Student: How does a small helical binder grip a surface that mixes greasy side chains with charges of both signs?

Tutor: That is the problem posed by this site on a DUF2383 domain-containing protein from Methylococcaceae. A binder has to cover nonpolar groups while accommodating the acids and bases around them. Every structure here, and every gain, loss or tie, is a computed estimate rather than a measurement.

Student: The target sequence is: MRNFEQVKDVLDHGKALHDQIRNYYETLKQQADNSQIRLKMALDYLSRHEDEQKEMLERFEENARSAILDTWLQFAPSDHVEELLANAAPRPDMTVDEVVKMACAFDDALVTLYKEAAAEMDDPKARDVFNNLAEASEKEKQRIIRDTQQMLHEI

The starting minibinder is: MTKRERDRNELIYLKYKLAAAAKELIDALKRSDVSIEERIKKLEKFIKSYEALKKLIEKIAREAQ

Predicted structure:
Amino acid sequence: MRNFEQVKDVLDHGKALHDQIRNYYETLKQQADNSQIRLKMALDYLSRHEDEQKEMLERFEENARSAILDTWLQFAPSDHVEELLANAAPRPDMTVDEVVKMACAFDDALVTLYKEAAAEMDDPKARDVFNNLAEASEKEKQRIIRDTQQMLHEI
Amino acid sequence: MTKRERDRNELIYLKYKLAAAAKELIDALKRSDVSIEERIKKLEKFIKSYEALKKLIEKIAREAQ
């Protein structure tokens, strides 16, 4: 059972989850043939999305006050992202719609993770960090849906 | 799948990657909270994407002669 002791530990976990999700998309991208050009474009987009989210967390940690990052909590995170990854079987016939649905599921799991972290914070500034991350994850899910629907429409 | 069809698909993919790298670079340049190191990484990705597309275009042009 994981138990995070400080805000920065949760953020480091978030960065690691984004790396794992990116690796999943990169694995699918490596399996995709050049005849599956729309799938490769969607997977490249999703991989970039995960890098952007990791970079955002890195910038936050670099720029945040140490008092916020060092704020104590007792948090045993849900493992919804890890469960999704463990149950995700790459298939050679995956569609753009299927990978977009997986991307939405990952973002929903991240929203849940950050809302759970927020619920464990007594300090209002630290709580706001996690509420903002949950809101950002929800906005990125909506952006993914819009952007990939645009790609599918152009097919 | 013919060689022409593979080249066409690769052109589409590389054009997409170049546009995506350009957007990331531009977005990074607009933000005040992005480090010089991150900006350099985005520029390097853009340059690599440009060079890959240029190489494919040059290859296709040579093979059409």

What happens when the binder takes Arg6Ser/Glu38Arg?

Tutor: Predicted affinity increases, and this becomes the running best. In the binder's first helix, Ser6 hydrogen-bonds to target Asn34, which arginine only grazed. In its second helix, Glu38 paired with target Arg59 but sat near the like-charged Glu55, whereas Arg38 forms salt bridges with target Glu58 and Glu62. Either edit could be responsible.

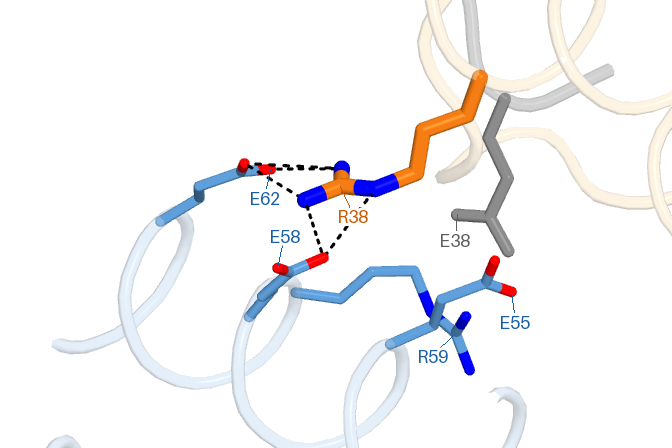
Glu38Arg near target Glu55, Glu58, Arg59 and Glu62, with the old side chain gray, the new one orange and target residues blue. Only one of the repeated predictions is pictured each time, with dashes for its possible hydrogen bonds; only those that persist from model to model count as bonds in the text.

Student: What about Glu10Lys/Lys17Ala/Asp33Tyr?

Tutor: The variant is far less likely to bind, by the model, which finds no reliable placement for it. Before, binder Glu10 brushed target Asn34, Lys17 had a backbone hydrogen bond with target Arg48, and Asp33, in the binder's loop, formed a salt bridge with target Arg59. Losing that bridge may matter, but the edits cannot be separated.

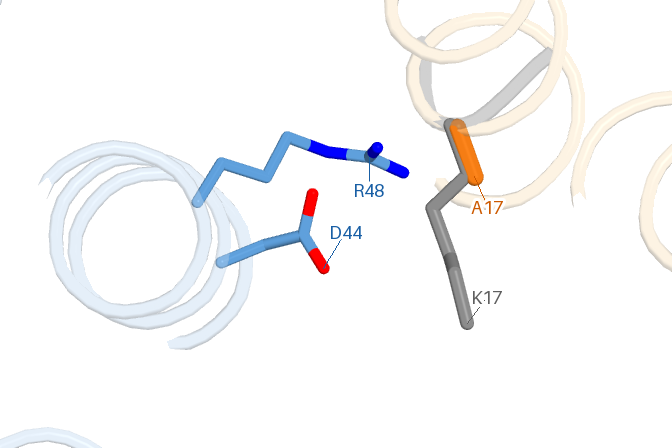
Lys17Ala near target Asp44 and Arg48, with the variant overlaid on the earlier design's pose.

Student: And Met1Val/Ser6Gly/Tyr16Phe?

Tutor: The predicted effect is negative. At the binder's tip, Val1 keeps methionine's contact with target Ser35 but not Asn34, and Gly6 gives up the hydrogen bond to Asn34. Binder Phe16 still lies against target Met41, Asp44 and Met151, but has no hydroxyl to bond to the backbone of target Tyr45. Any of these losses could contribute.

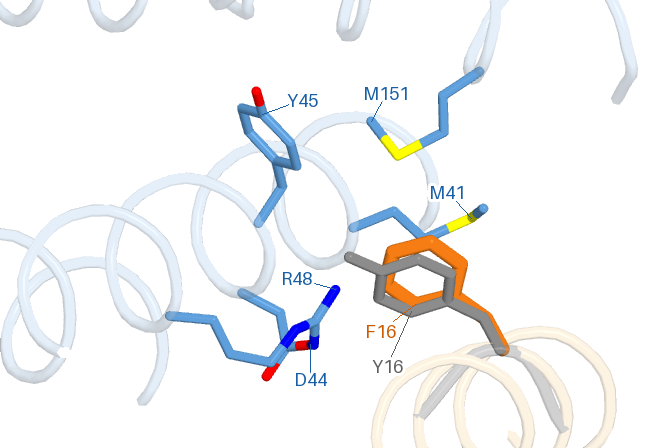
Tyr16Phe among target Met41, Asp44, Tyr45, Arg48 and Met151.

Student: What does Tyr13Phe do?

Tutor: It is predicted to weaken binding. Either ring, projecting from the binder's first helix, rests on target Ile37, Lys40 and Met41, and phenylalanine also touches Asp44. The contacts do not explain the decline.

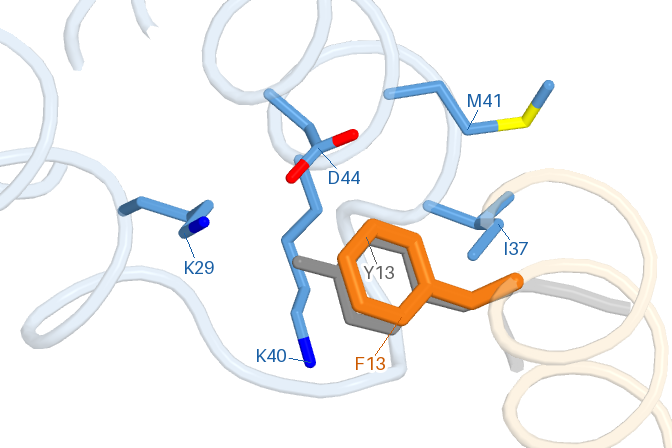
Tyr13Phe with target Lys29, Ile37, Lys40, Met41 and Asp44.

Student: How does Met1His fare?

Tutor: This is expected to be a weaker binder. Binder Met1 lies against the target's loop at Asn34 and Ser35, while histidine makes no lasting contact. A long, flexible side chain probably settles there more easily than a polar ring.

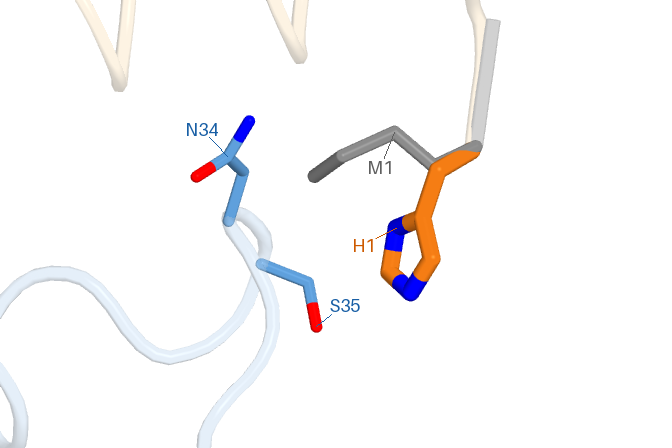
Met1His beside target Asn34 and Ser35.

Student: What comes of Lys17Gln?

Tutor: It is predicted to strengthen binding, so Gln17 joins the running best. Binder Lys17 had its backbone bond with target Arg48, but sat near the positive target Lys29. Glutamine hydrogen-bonds to target Asp44, which binder Tyr13 now touches too. A neutral amide plausibly suits this spot because it can engage the acid without repelling nearby bases.

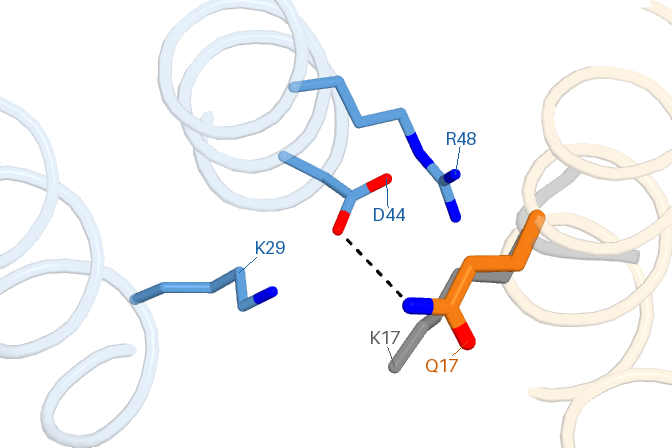
Lys17Gln among target Lys29, Asp44 and Arg48.

Student: And Ser6Arg/Asp33Tyr?

Tutor: Predicted affinity decreases sharply. Restoring arginine at binder position 6 removes the hydrogen bond to target Asn34, and binder Met1 loses touch with that residue too. Binder Tyr33 leans on target Arg59 and hydrogen-bonds to it, but cannot pair charges as aspartate does. Both variants containing Tyr33 fare badly, though neither isolates it.

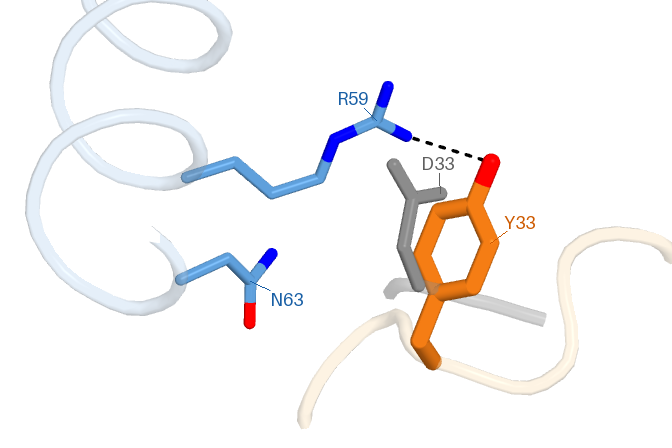
Asp33Tyr near target Arg59 and Asn63.

Student: What about Arg4Lys/Tyr13Phe?

Tutor: Predicted affinity is essentially unchanged, and the running best stands. Neither side chain at binder position 4 holds onto the target. Binder Phe13 drops the hydrogen bond that tyrosine now makes to target Asp44, but keeps the packing, and binder Gln17 gains close contact with Asp44.

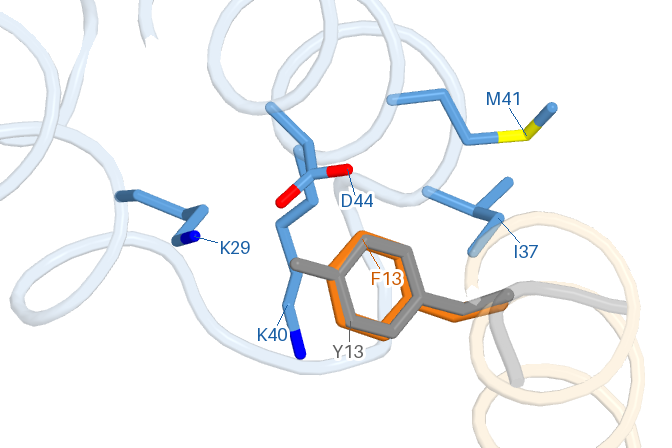
Tyr13Phe beside target Lys29, Ile37, Lys40, Met41 and Asp44.

Student: What does Glu10Pro do?

Tutor: The predicted effect is strongly negative, and no dependable complex emerges. Binder Glu10 only skims target Asn34, so little direct contact is at stake. Proline lacks the backbone NH that a helix needs, and probably distorts the first helix, which carries much of the interface.

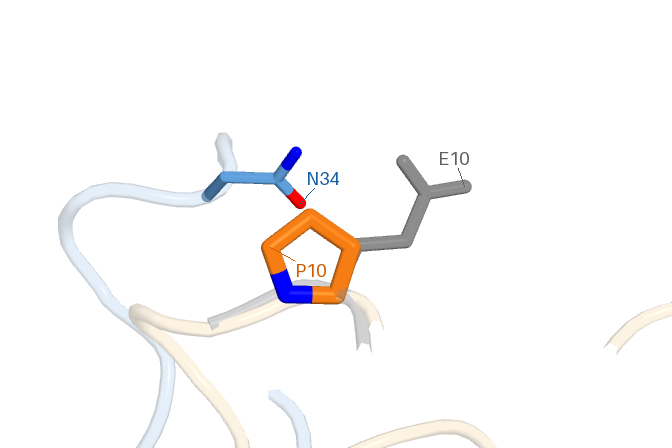
Glu10Pro near target Asn34, with the variant superimposed on the earlier design's pose.

Student: How about Glu10Ser/Ala20Arg/Lys42Glu?

Tutor: This is expected to be a much weaker binder. Binder Ser10 gains a hydrogen bond to target Asn34. Binder Arg20 reaches target Tyr45 and pairs with Glu52, but puts positive charge beside target Arg48, where alanine simply nestled. Binder Glu42 loses lysine's salt bridge to target Glu55, and the bridges from binder Asp33 to target Arg59 and binder Arg38 to target Glu58 also go. The disrupted charge pairing may outweigh the gains.

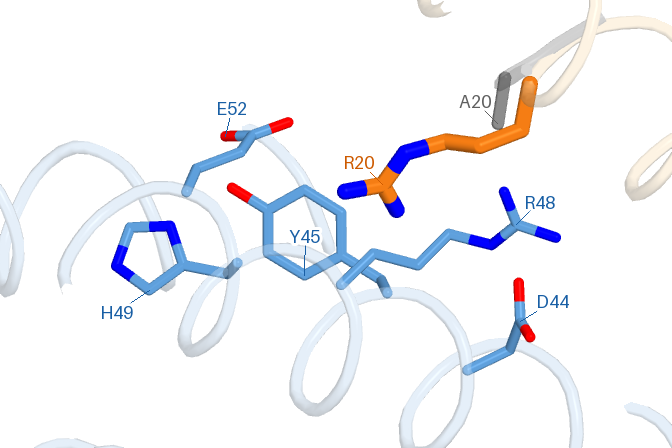
Ala20Arg among target Asp44, Tyr45, Arg48, His49 and Glu52.

Student: And Gln17Glu/Arg38Gln?

Tutor: Together they are predicted to weaken binding greatly. Binder Glu17 has a backbone bond with target Arg48, but confronts target Asp44 with a like charge where glutamine offered a hydrogen bond. Binder Gln38 touches target Glu55 and hydrogen-bonds to Glu58, giving up the salt bridges to Glu58 and Glu62. Both edits seem poorly matched to these acids, though their shares are unknown.

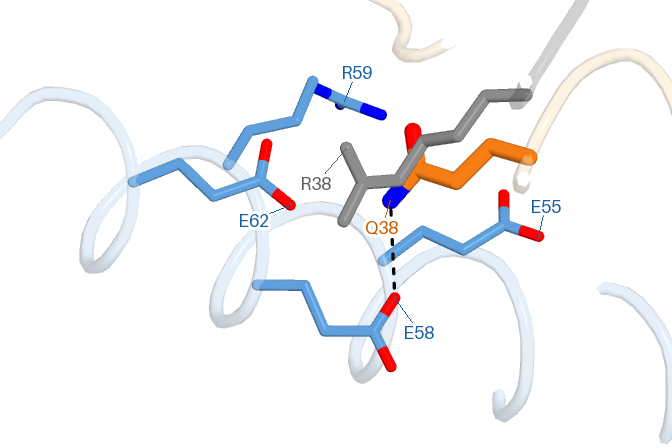
Arg38Gln facing target Glu55, Glu58, Arg59 and Glu62.

Student: What happens with Ala21Thr/Arg31Asn/Lys45Glu?

Tutor: The predicted effect is roughly neutral, so nothing is carried forward. Binder Thr21, like alanine, hardly reaches target Arg48. Asn31 removes a positive charge from the binder's loop near target Arg59, but salt bridges vanish from binder position 45 to target Asp51 and from binder Asp33 to Arg59. Relief and loss may cancel.

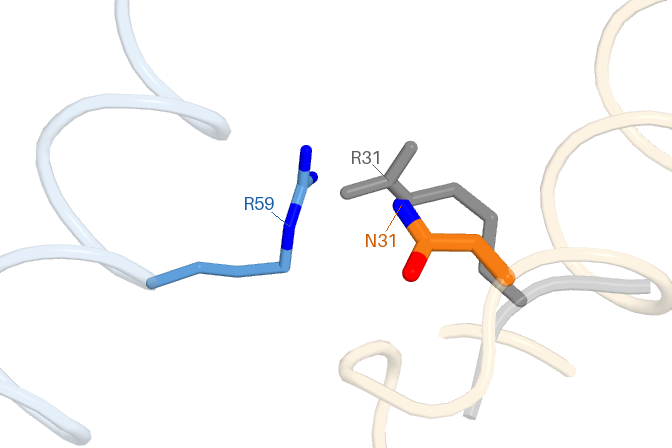
Arg31Asn beside target Arg59.

Student: What about Tyr13Phe alone, now that the binder has Gln17?

Tutor: Predicted affinity stays about level, and the running best keeps tyrosine. The ring still covers target Ile37, Lys40, Met41 and Asp44, without the hydrogen bond to Asp44. The hydroxyl appears dispensable here, although the same edit was unfavorable with Lys17, so its effect may depend on its neighbors.

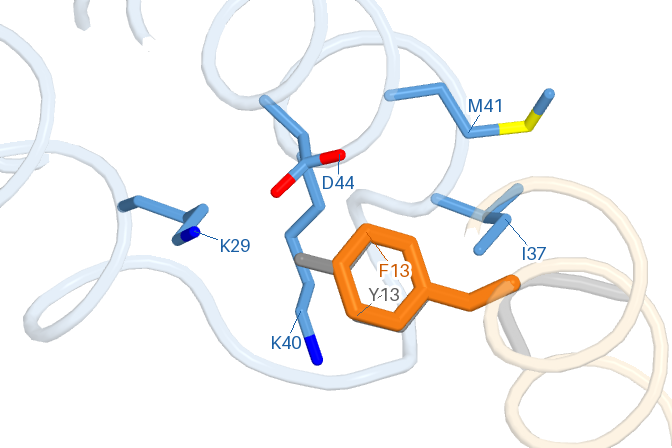
Tyr13Phe amid target Lys29, Ile37, Lys40, Met41 and Asp44.

Student: And Asn9Lys/Lys42Gln?

Tutor: By the model, this variant is much less likely to bind, and its position on the target is unresolved. Binder Asn9 had hydrogen-bonded to the backbone of target Asn34 and rested against Ile37, a fit that the longer lysine may not reproduce. Neutral binder Gln42 cannot keep the salt bridge to target Glu55. Either loss could be decisive.

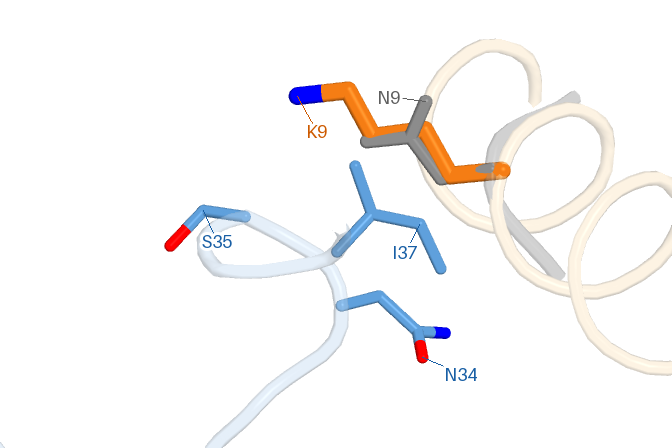
Asn9Lys near target Asn34, Ser35 and Ile37, with the variant placed on the earlier design's pose.

Student: How does Arg4Lys/Tyr13Phe/Ala21Ser fare?

Tutor: The predicted effect is positive, and all three edits enter the running best. Binder Lys4 stays off the target, and Phe13 keeps the ring's packing. Binder Ser21 hydrogen-bonds to target Arg48, which alanine scarcely reached. Binder Glu24 also settles against Arg48, although binder Lys45 now lies near that like charge. Since Arg4Lys/Tyr13Phe was neutral, the gain points to serine, whose small hydroxyl seems well placed for the arginine.

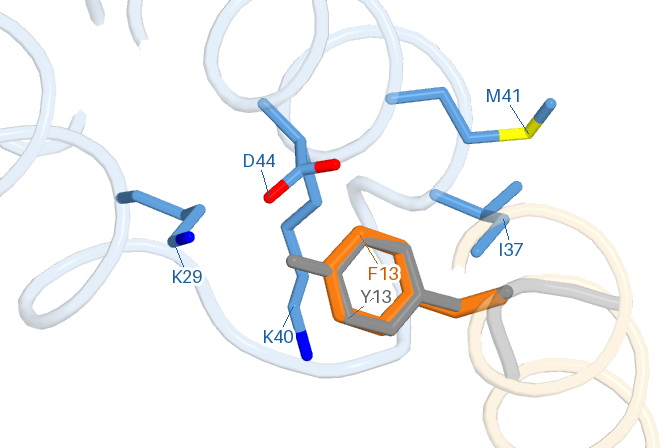
Tyr13Phe shown with target Lys29, Ile37, Lys40, Met41 and Asp44.

Student: What comes of Phe13Leu/Ala20Gln?

Tutor: Predicted affinity decreases. Binder Leu13 retains target Lys40 and Met41 but lets go of Ile37 and Asp44. Binder Gln20 touches target Arg48, as alanine did. Nearby, binder Tyr16 loses its hydrogen bonds to target Asp44 and the Tyr45 backbone. Leucine may be too small for this patch, though glutamine could share the blame.

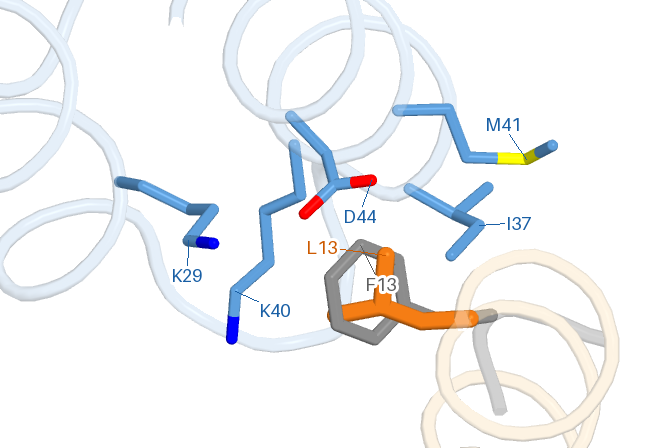
Phe13Leu among target Lys29, Ile37, Lys40, Met41 and Asp44.

Student: And Phe13Leu/Ser21Arg?

Tutor: This is expected to be a weaker binder than the running best. Binder Leu13 again misses target Ile37, and binder Tyr16 again loses its hydrogen bonds. Binder Arg21 lies against target Arg48 without serine's hydrogen bond, and a salt bridge from binder Lys45 to target Asp51 evidently fails to compensate. The repeated pattern suggests that a ring at position 13 helps seat Tyr16, but leucine is never tested alone.

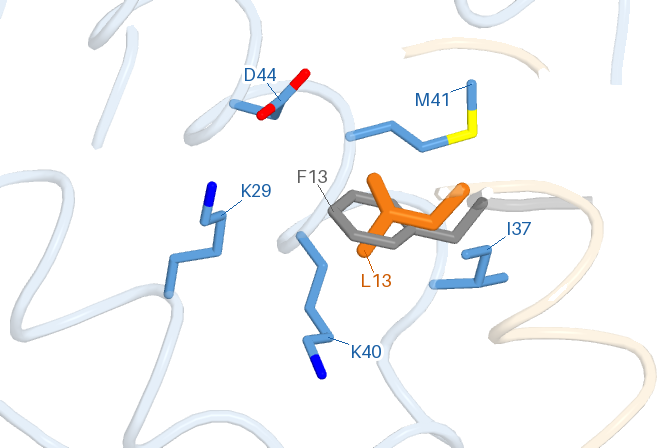
Phe13Leu alongside target Lys29, Ile37, Lys40, Met41 and Asp44.

Student: Which design is best overall?

Tutor: The one carrying Arg4Lys/Arg6Ser/Tyr13Phe/Lys17Gln/Ala21Ser/Glu38Arg. It is expected to be a much stronger binder than the start, and its interface is predicted with confidence.

Its sequence is: MTKKESDRNELIFLKYQLAASAKELIDALKRSDVSIERRIKKLEKFIKSYEALKKLIEKIAREAQ

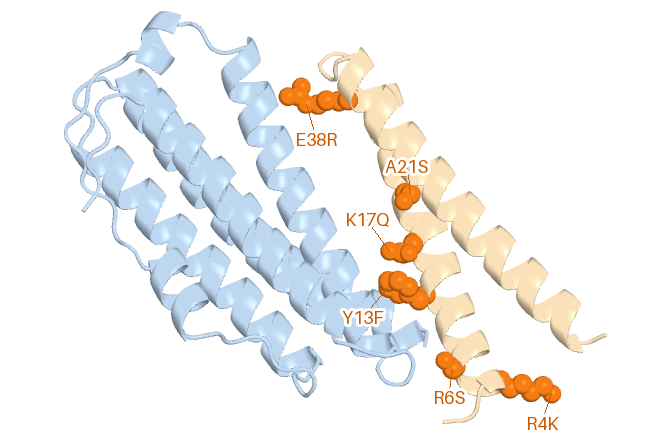
The final complex, with the target pale blue, the binder pale orange and side chains that differ from the start as orange spheres.

Student: So what does this target want from a binder?

Tutor: The predictions favor an aromatic center with well-matched polar groups around it. Binder position 13 suits a ring over target Ile37, Lys40 and Met41, while Tyr16 covers target Met41 and Met151 and bonds to Asp44 and the Tyr45 backbone. At the target's Asn34 loop, the favored binder has flexible Met1 and short hydrogen-bonding Ser6 and Asn9.

Binder position 17 prefers a neutral amide facing target Asp44. Around target Arg48, the favored binder residues are small Ala20, hydroxyl-bearing Ser21 and acidic Glu24. Farther along, binder Asp33 pairs with target Arg59, Arg38 with target Glu58 and Glu62, and Lys42 with target Glu55.

The predictions argue against proline within the first helix and histidine at binder position 1. More tentatively, since these edits came in combinations, they discourage leucine at 13, an acid at 17, bulky residues at 20 or 21, and removing the charges at 33, 38 or 42.